Engineer: The target is a cupin domain-containing protein from Actinomycetes: MTHHVIRRAADATFAVPPQLPYGSTGFTRRTVVDEEDGSVHTGFGVCELTPDGAIGAHVHSYEESFHLLAGTVILDTPEGSYLLEEGDYGLLPTGVPHAWRGAGDTAARWADMLAPV

The starting binder is a nanobody: QVQLQESGGGTVQPGGSLKLSCSAAPEIADRIFRMGWFRQAPGQEREFVAGILWKDGSTYYADSVKGRFTISRDNAMNAVYLQMNSVKAEDTAVYYCAADILIESKGFRRVREYWGQGTQVTVSS

Co-folded model of the target and the binder:
């Protein structure tokens, strides 16, 4: 049984995720599509990080693609740190350690797409 | 090679004041994105204290120091200061200066992080 899911942006709410890497502050996320919507393979969400916020160093068992929607944010990887701006995008493969830090100017907002969930 | 040099640490009585300074070496001074202070007490994780964004002077503080500590900068000297007022025993820690520097590399704006060696602040009753 298959059906589509469509959500209005106005109905989205951002909340502090129930499990966060150590050292995380100022981070909220809205899960847009996940298993509860019937998605078998992917997750999709929108992240917000305050200018002084951080998501602590972590790894995960899924790939993460991202696309910056607004603001700036610093992404820390084993190969160095990147200052990301609106429109920037990338892929964090399974097992790659990474962290995010607010860039100090405005809140950052980005979409993330996760697979497999 | 030392890129950030802290000074001003020492012993202070509870309720007293102390001012920390940090200067950036010339080779990083023109690329400062932001600077700030972190601290680490024995047996604790290093924690953020205060920061300042270089372009517009915006300041940020940990809740534990708001209203008591003030961060400021001197653009001409490429220095940042932490004025510590109304100090408490829990402010005892090694204080580290940190700077994020922007580096252009292969079409990317990269961030490089530098840390000072730390300066001890002891609040003794």
């Amino acid at each position: 049984m298959t059906h589509h899911v469509i959500r209005r942006a106005a109905d989205a709410t951002f909340a502090v995720p129930p499990q966060l890497p150590y050292g995380s502050t100022g981070f909220t996320r809205r899960t847009v599509v996940d298993e509860e919507d019937g998605s078998v393979h992917t997750g999709f969400g929108v992240c917000e990080l305050t200018p002084d916020g951080a998501i602590g160093a972590h790894v995960h068992s899924y790939e993460e693609s991202f696309h910056l929607l607004a603001g700036t944010v610093i992404l820390d990887t084993p190969e160095g740190s990147y200052l990301l701006e609106e429109g920037d995008y990338g892929l964090l493969p399974t097992g790659v350690p990474h962290a995010w830090r607010g860039a100090g100017d405005t809140a950052a907002r980005w979409a993330d797409m996760l697979a497999p969930v | 090679q030392v890129q950030l040099q802290e000074s001003g640490g020492g012993t202070v009585q509870p309720g007293g004041s102390l001012k920390l300074s940090c200067s950036a070496a010339p080779e990083i001074a023109d690329r400062i994105f932001r600077m700030g202070w972190f601290r680490q007490a024995p047996g604790q994780e290093r924690e953020f204290v205060a920061g300042i964004l270089w372009k517009d002077g915006s300041t940020y503080y940990a809740d534990s120091v708001k209203g008591r500590f003030t961060i400021s900068r001197d653009n001409a000297m490429n220095a940042v200061y932490l004025q510590m007022n109304s100090v408490k025993a829990e402010d005892t820690a090694v204080y580290y200066c940190a700077a994020d520097i922007l580096i252009e590399s292969k079409g990317f704006r990269r961030v490089r992080e530098y840390w000072g060696q730390g300066t001890q602040v002891t609040v003794s009753s």

How does it sit, with each chain numbered sequentially?

Analyst: The structures and outcomes here are all computed, and none has been measured. The binder's CDR3 runs along a target strand, pairing backbones with Ser81 and Leu83. Its CDR1 reaches target Leu83 and Ala103, while CDR2 rests on the target loops around Pro51 and Gly104.

Engineer: The first trial is Asp100Trp + Val111His. Binder Asp100 forms a salt bridge with target Arg101, and Val111 touches target Ile74 and Leu83 while pairing with Ser81. What happens?

Analyst: It ranks far worse, with no reliable placement on the target. Bulky rings may disrupt the strand pairing, but neither mutation is tested alone.

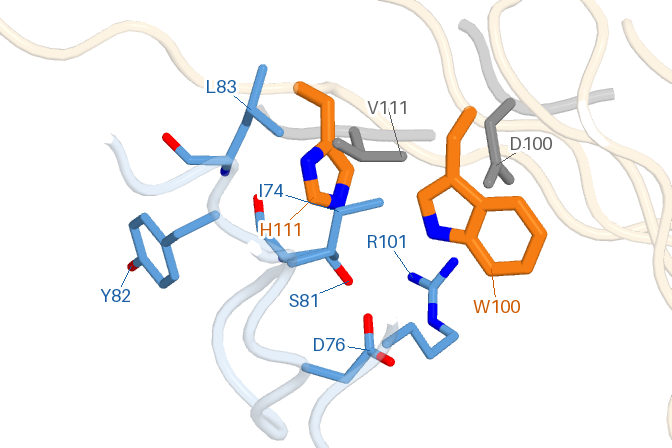
Asp100Trp + Val111His near target Ile74, Ser81 and Arg101, with old side chains gray, new ones orange and target residues blue. Throughout, dashed lines are the polar contacts of just the one model drawn; the discussion ignores those that don't recur across predictions.

Engineer: What about Phe33Met + Leu53Phe + Phe108Ala? On the target, Phe33 touches Leu83 and Ala103, Leu53 covers Gly104 and Asp105, and Phe108 meets Tyr82.

Analyst: That is a predicted loss. Met33 touches target Ile74 and Leu83, Phe53 shifts to Pro51, Asp52 and Ala103, and Ala108 still meets Tyr82. Binder Lys55 gains a salt bridge to target Asp105, but the rearranged packing may fit less well overall.

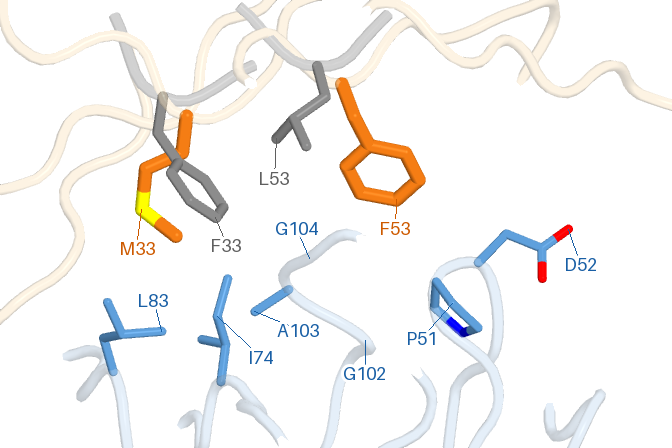
Phe33Met and Leu53Phe with target Pro51, Asp52, Ile74 and Leu83.

Engineer: And Phe33Trp alone, enlarging the ring against target Leu83 and Ala103?

Analyst: It is predicted to be harmless but no improvement, so the start remains the running best. Trp33 stays against Leu83 and hydrogen-bonds to the Ala103 backbone, while binder Phe48 picks up target Asp52. There appears to be room for the larger ring.

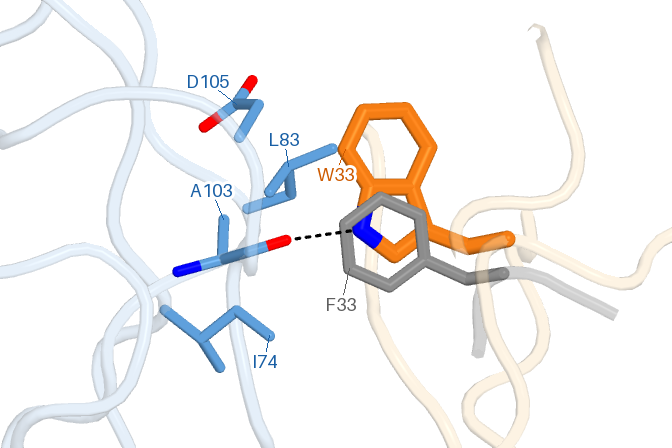
Phe33Trp beside target Leu83 and Ala103.

Engineer: Next is Arg34Thr + Leu102Phe + Arg110His. Arg34 bonds to the backbone of target Gly102, close to the like-charged Arg101. Leu102 touches target Leu83, and Arg110 lies against target Tyr82, bonding to the Glu79 and Ser81 backbones.

Analyst: The predicted loss is large, and no dependable pose emerges. Removing both arginines' hydrogen bonds may outweigh any relief from charge repulsion.

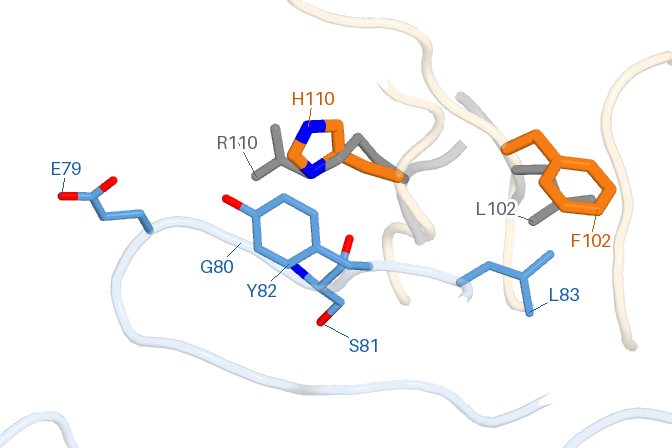
Leu102Phe and Arg110His along target Glu79 through Leu83.

Engineer: How does Leu53Asn + Arg109Glu fare? Leu53 covers target Gly104 and Asp105, while Arg109 pairs with target Leu83 and forms a salt bridge with Glu85.

Analyst: It is far inferior by the score, without a trustworthy pose. Glutamate would plausibly repel Glu85, and asparagine may give up useful nonpolar packing.

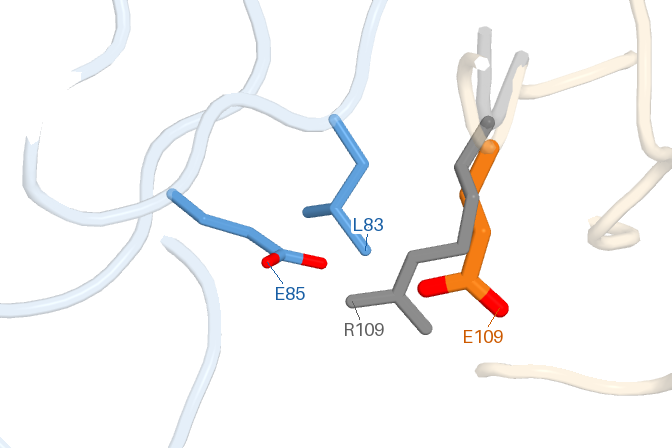
Arg109Glu beside target Leu83 and Glu85.

Engineer: Then Phe33Tyr + Arg110Glu, changing the ring on target Leu83 and Ala103 and the arginine bonded to target Glu79 and Ser81?

Analyst: It ranks about the same and is not kept. Tyr33 retains the packing and adds a hydrogen bond to the target's Gly104 backbone. Glu110 loses both bonds but still touches target Tyr82. The effects may cancel, or both may be small.

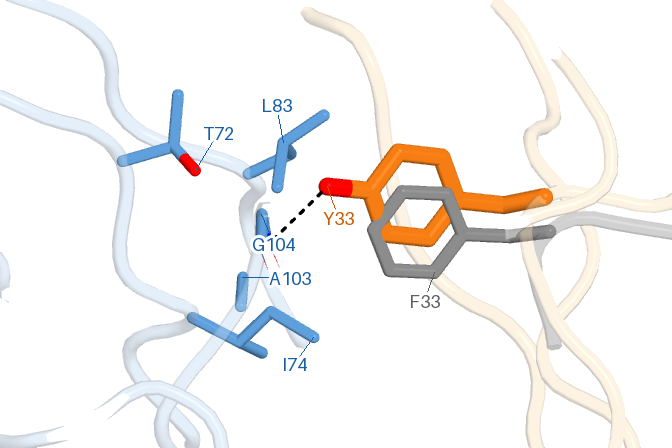
Phe33Tyr among target Leu83, Ala103 and Gly104.

Engineer: What of Leu102Phe + Phe108Leu? Those positions touch target Leu83 and Tyr82, respectively.

Analyst: The pair ranks better and becomes the running best. Each keeps its partner. Binder Glu113 gains a salt bridge to target Arg101, Phe48 meets target Asp52, and Val111 moves its packing from target Leu83 to Ser81, although Arg110 loses its bond to Ser81. Redistributing the bulk may help CDR3 settle, but the credit cannot be divided.

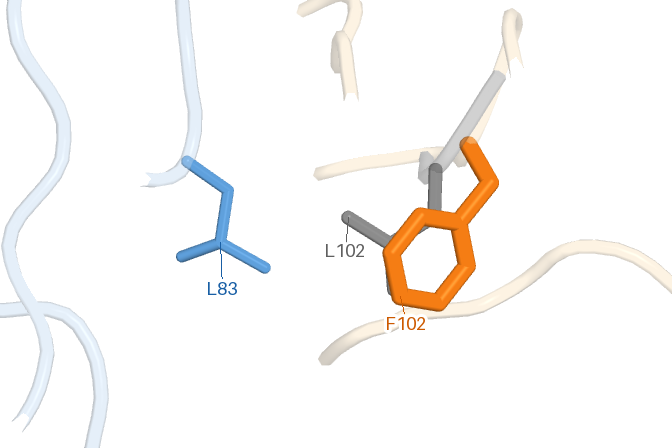
Leu102Phe beside target Leu83.

Engineer: On that background, what does Phe33Trp do at the contact with target Leu83 and Ala103?

Analyst: Now it ranks far worse, and the binder cannot be placed with confidence. Positions 33 and 102 share target Leu83, so tryptophan and the new Phe102 may crowd each other. A mutation tolerated in one design need not transfer to another.

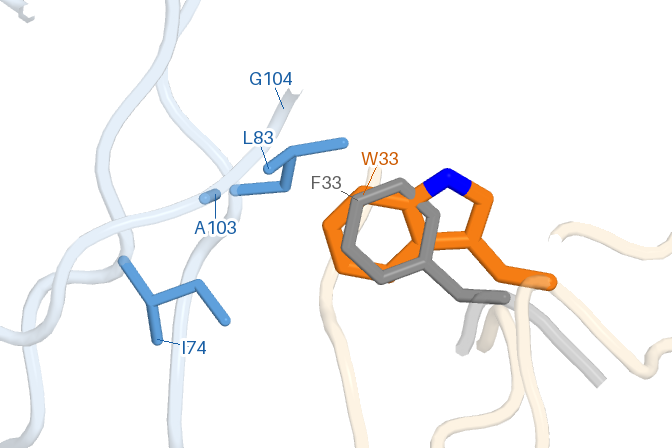
Phe33Trp with target Ile74, Leu83 and Ala103.

Engineer: Consider Phe33Tyr + Ser105Gly + Glu113Gln. Phe33 still touches target Leu83 and Ala103, binder Ser105 has no lasting contact, and Glu113 pairs with target Arg101.

Analyst: This is a predicted gain, and all three carry forward. Tyr33 rests on Leu83 and bonds to the Ala103 backbone, Gly105 still lacks a steady partner, and Gln113 only grazes Arg101. The new hydroxyl may help, as may glycine's flexibility, but the trial separates none of the three.

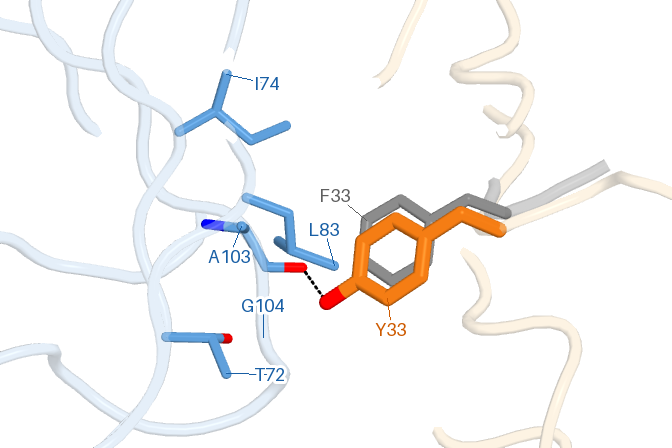
Phe33Tyr near target Thr72, Leu83 and Ala103.

Engineer: And Asp100Ile, at the binder's salt bridge from position 100 to target Arg101?

Analyst: It is predicted to be helpful and joins the running best. Ile100 lies against target Ile74, while binder Tyr33 and Tyr60 gain hydrogen bonds to target Thr72 and Asp52, respectively. Binder Arg34 leaves target Arg101 and loses its bond to Gly102. Nonpolar packing seems to suit this spot better than the salt bridge, perhaps aided by reduced repulsion between the arginines.

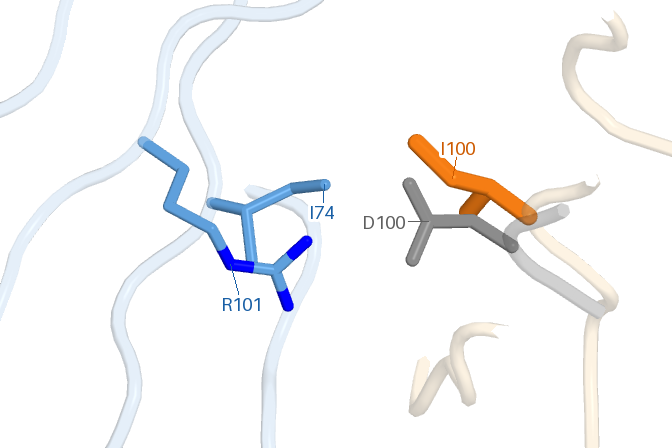
Asp100Ile with target Ile74 and Arg101.

Engineer: Next comes Tyr33Trp + Ser58Arg + Gln113Asp. Tyr33 now bonds to target Thr72 and Gly104, Ser58 to target Asp105, and Gln113 to target Arg101.

Analyst: The combination ranks worse. Arg58 and Asp113 form salt bridges with those same partners, but Trp33 packs without tyrosine's hydrogen bonds, and binder Tyr60 loses its bond to target Asp52. The charge pairs may not repay those losses.

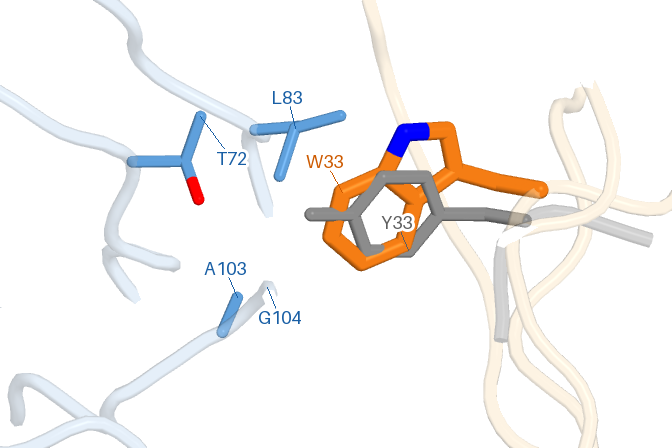
Tyr33Trp among target Thr72, Leu83, Ala103 and Gly104.

Engineer: What about Tyr33Trp + Arg34Val + Leu53Ser? Tyr33 has those same contacts, Arg34 now bonds to the backbone of target Pro51, and Leu53 covers target Gly104 and Asp105.

Analyst: It is predicted to be very harmful, leaving no credible pose. Giving up hydrogen bonds and packing together could explain it, though no single mutation can be blamed.

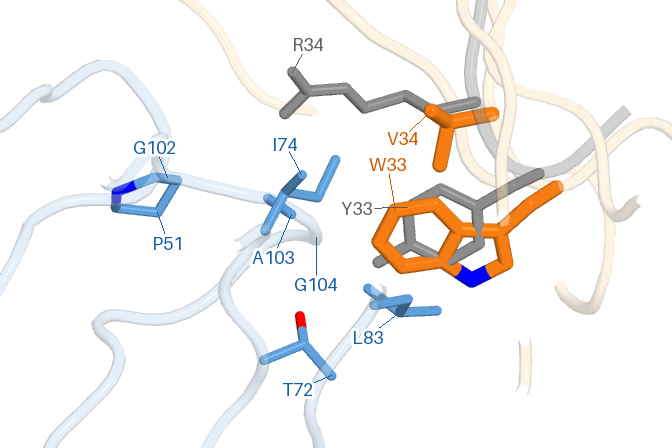
Tyr33Trp and Arg34Val near target Pro51, Thr72 and Leu83.

Engineer: And Leu53Gln by itself, over target Gly104 and Asp105?

Analyst: That is a large predicted loss. Gln53 keeps only Gly104, and binder Ser58 and Tyr60 lose their bonds to target Asp105 and Asp52. Leucine's nonpolar shape probably helps seat the neighboring CDR2 residues too.

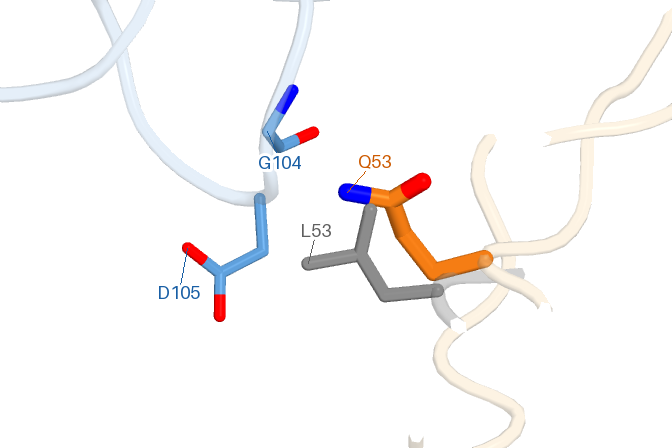
Leu53Gln beside target Gly104 and Asp105.

Engineer: How does Gln113Asp do alone, where glutamine hydrogen-bonds to target Arg101?

Analyst: It is inferior by the score. The salt bridge forms, but binder Tyr33 loses its bond to target Gly104 while gaining one to Ala103, and Tyr60 lets go of target Asp52. The shorter side chain may draw the binder into a poorer position.

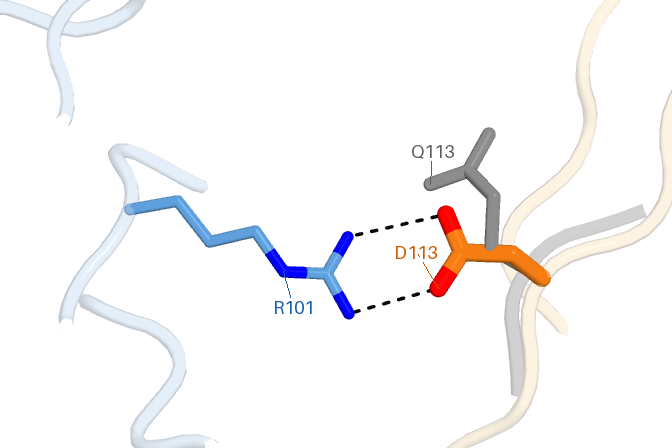
Gln113Asp beside target Arg101.

Engineer: What happens with Tyr60Asn + Arg110Tyr + Val111His? On the target, Tyr60 touches Pro51, Asp52 and Asp105, Arg110 holds Glu79 and Tyr82, and Val111 meets Ile74 and Ser81.

Analyst: It ranks far worse, and its placement is uncertain. Disturbing CDR2 and the paired strand together may be too much, but there are no reliable contacts to confirm that.

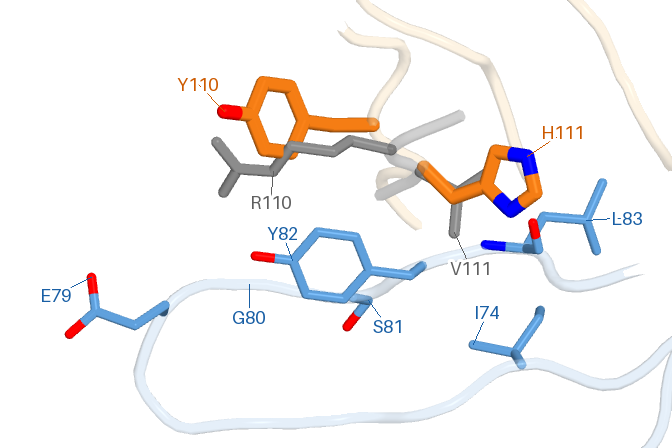
Arg110Tyr and Val111His, laid onto the earlier design's pose, near target Ile74, Glu79, Ser81 and Tyr82.

Engineer: Which design is best overall?

Analyst: The one carrying Phe33Tyr + Asp100Ile + Leu102Phe + Ser105Gly + Phe108Leu + Glu113Gln. It ranks far better than the start, with moderate confidence in its predicted interface.

Its sequence is: QVQLQESGGGTVQPGGSLKLSCSAAPEIADRIYRMGWFRQAPGQEREFVAGILWKDGSTYYADSVKGRFTISRDNAMNAVYLQMNSVKAEDTAVYYCAAIIFIEGKGLRRVRQYWGQGTQVTVSS

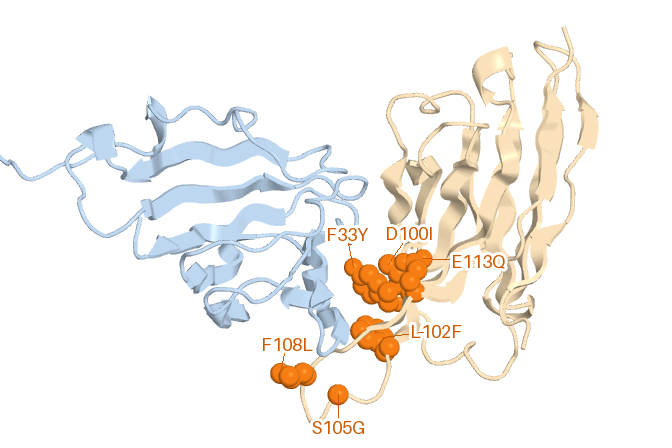
The whole final complex, with the target pale blue, the binder pale orange and side chains that differ from the start as orange spheres.

Engineer: So what does this target want from a binder?

Analyst: The predictions favor backbone pairing of binder Arg109 and Val111 with target Leu83 and Ser81, with that arginine's positive charge facing Glu85. Around this they favor nonpolar side chains: Ile100 on target Ile74 and, tested as a pair, Phe102 on target Leu83 and Leu108 on target Tyr82. Position 33 suits tyrosine, which both packs and hydrogen-bonds. In CDR2, nonpolar Leu53 and the hydroxyl-bearing Ser58 and Tyr60 hold the target loops around Asp105 and Asp52.

They disfavor a polar residue at binder position 53, and tryptophan at 33 once Phe102 and Leu108 are present. Histidine at 111 and glutamate at 109 are suspect, though seen only in combinations. Salt bridges to target Arg101 seem not worth pursuing, since isoleucine at 100 and glutamine at 113 each rank better than an aspartate that makes one.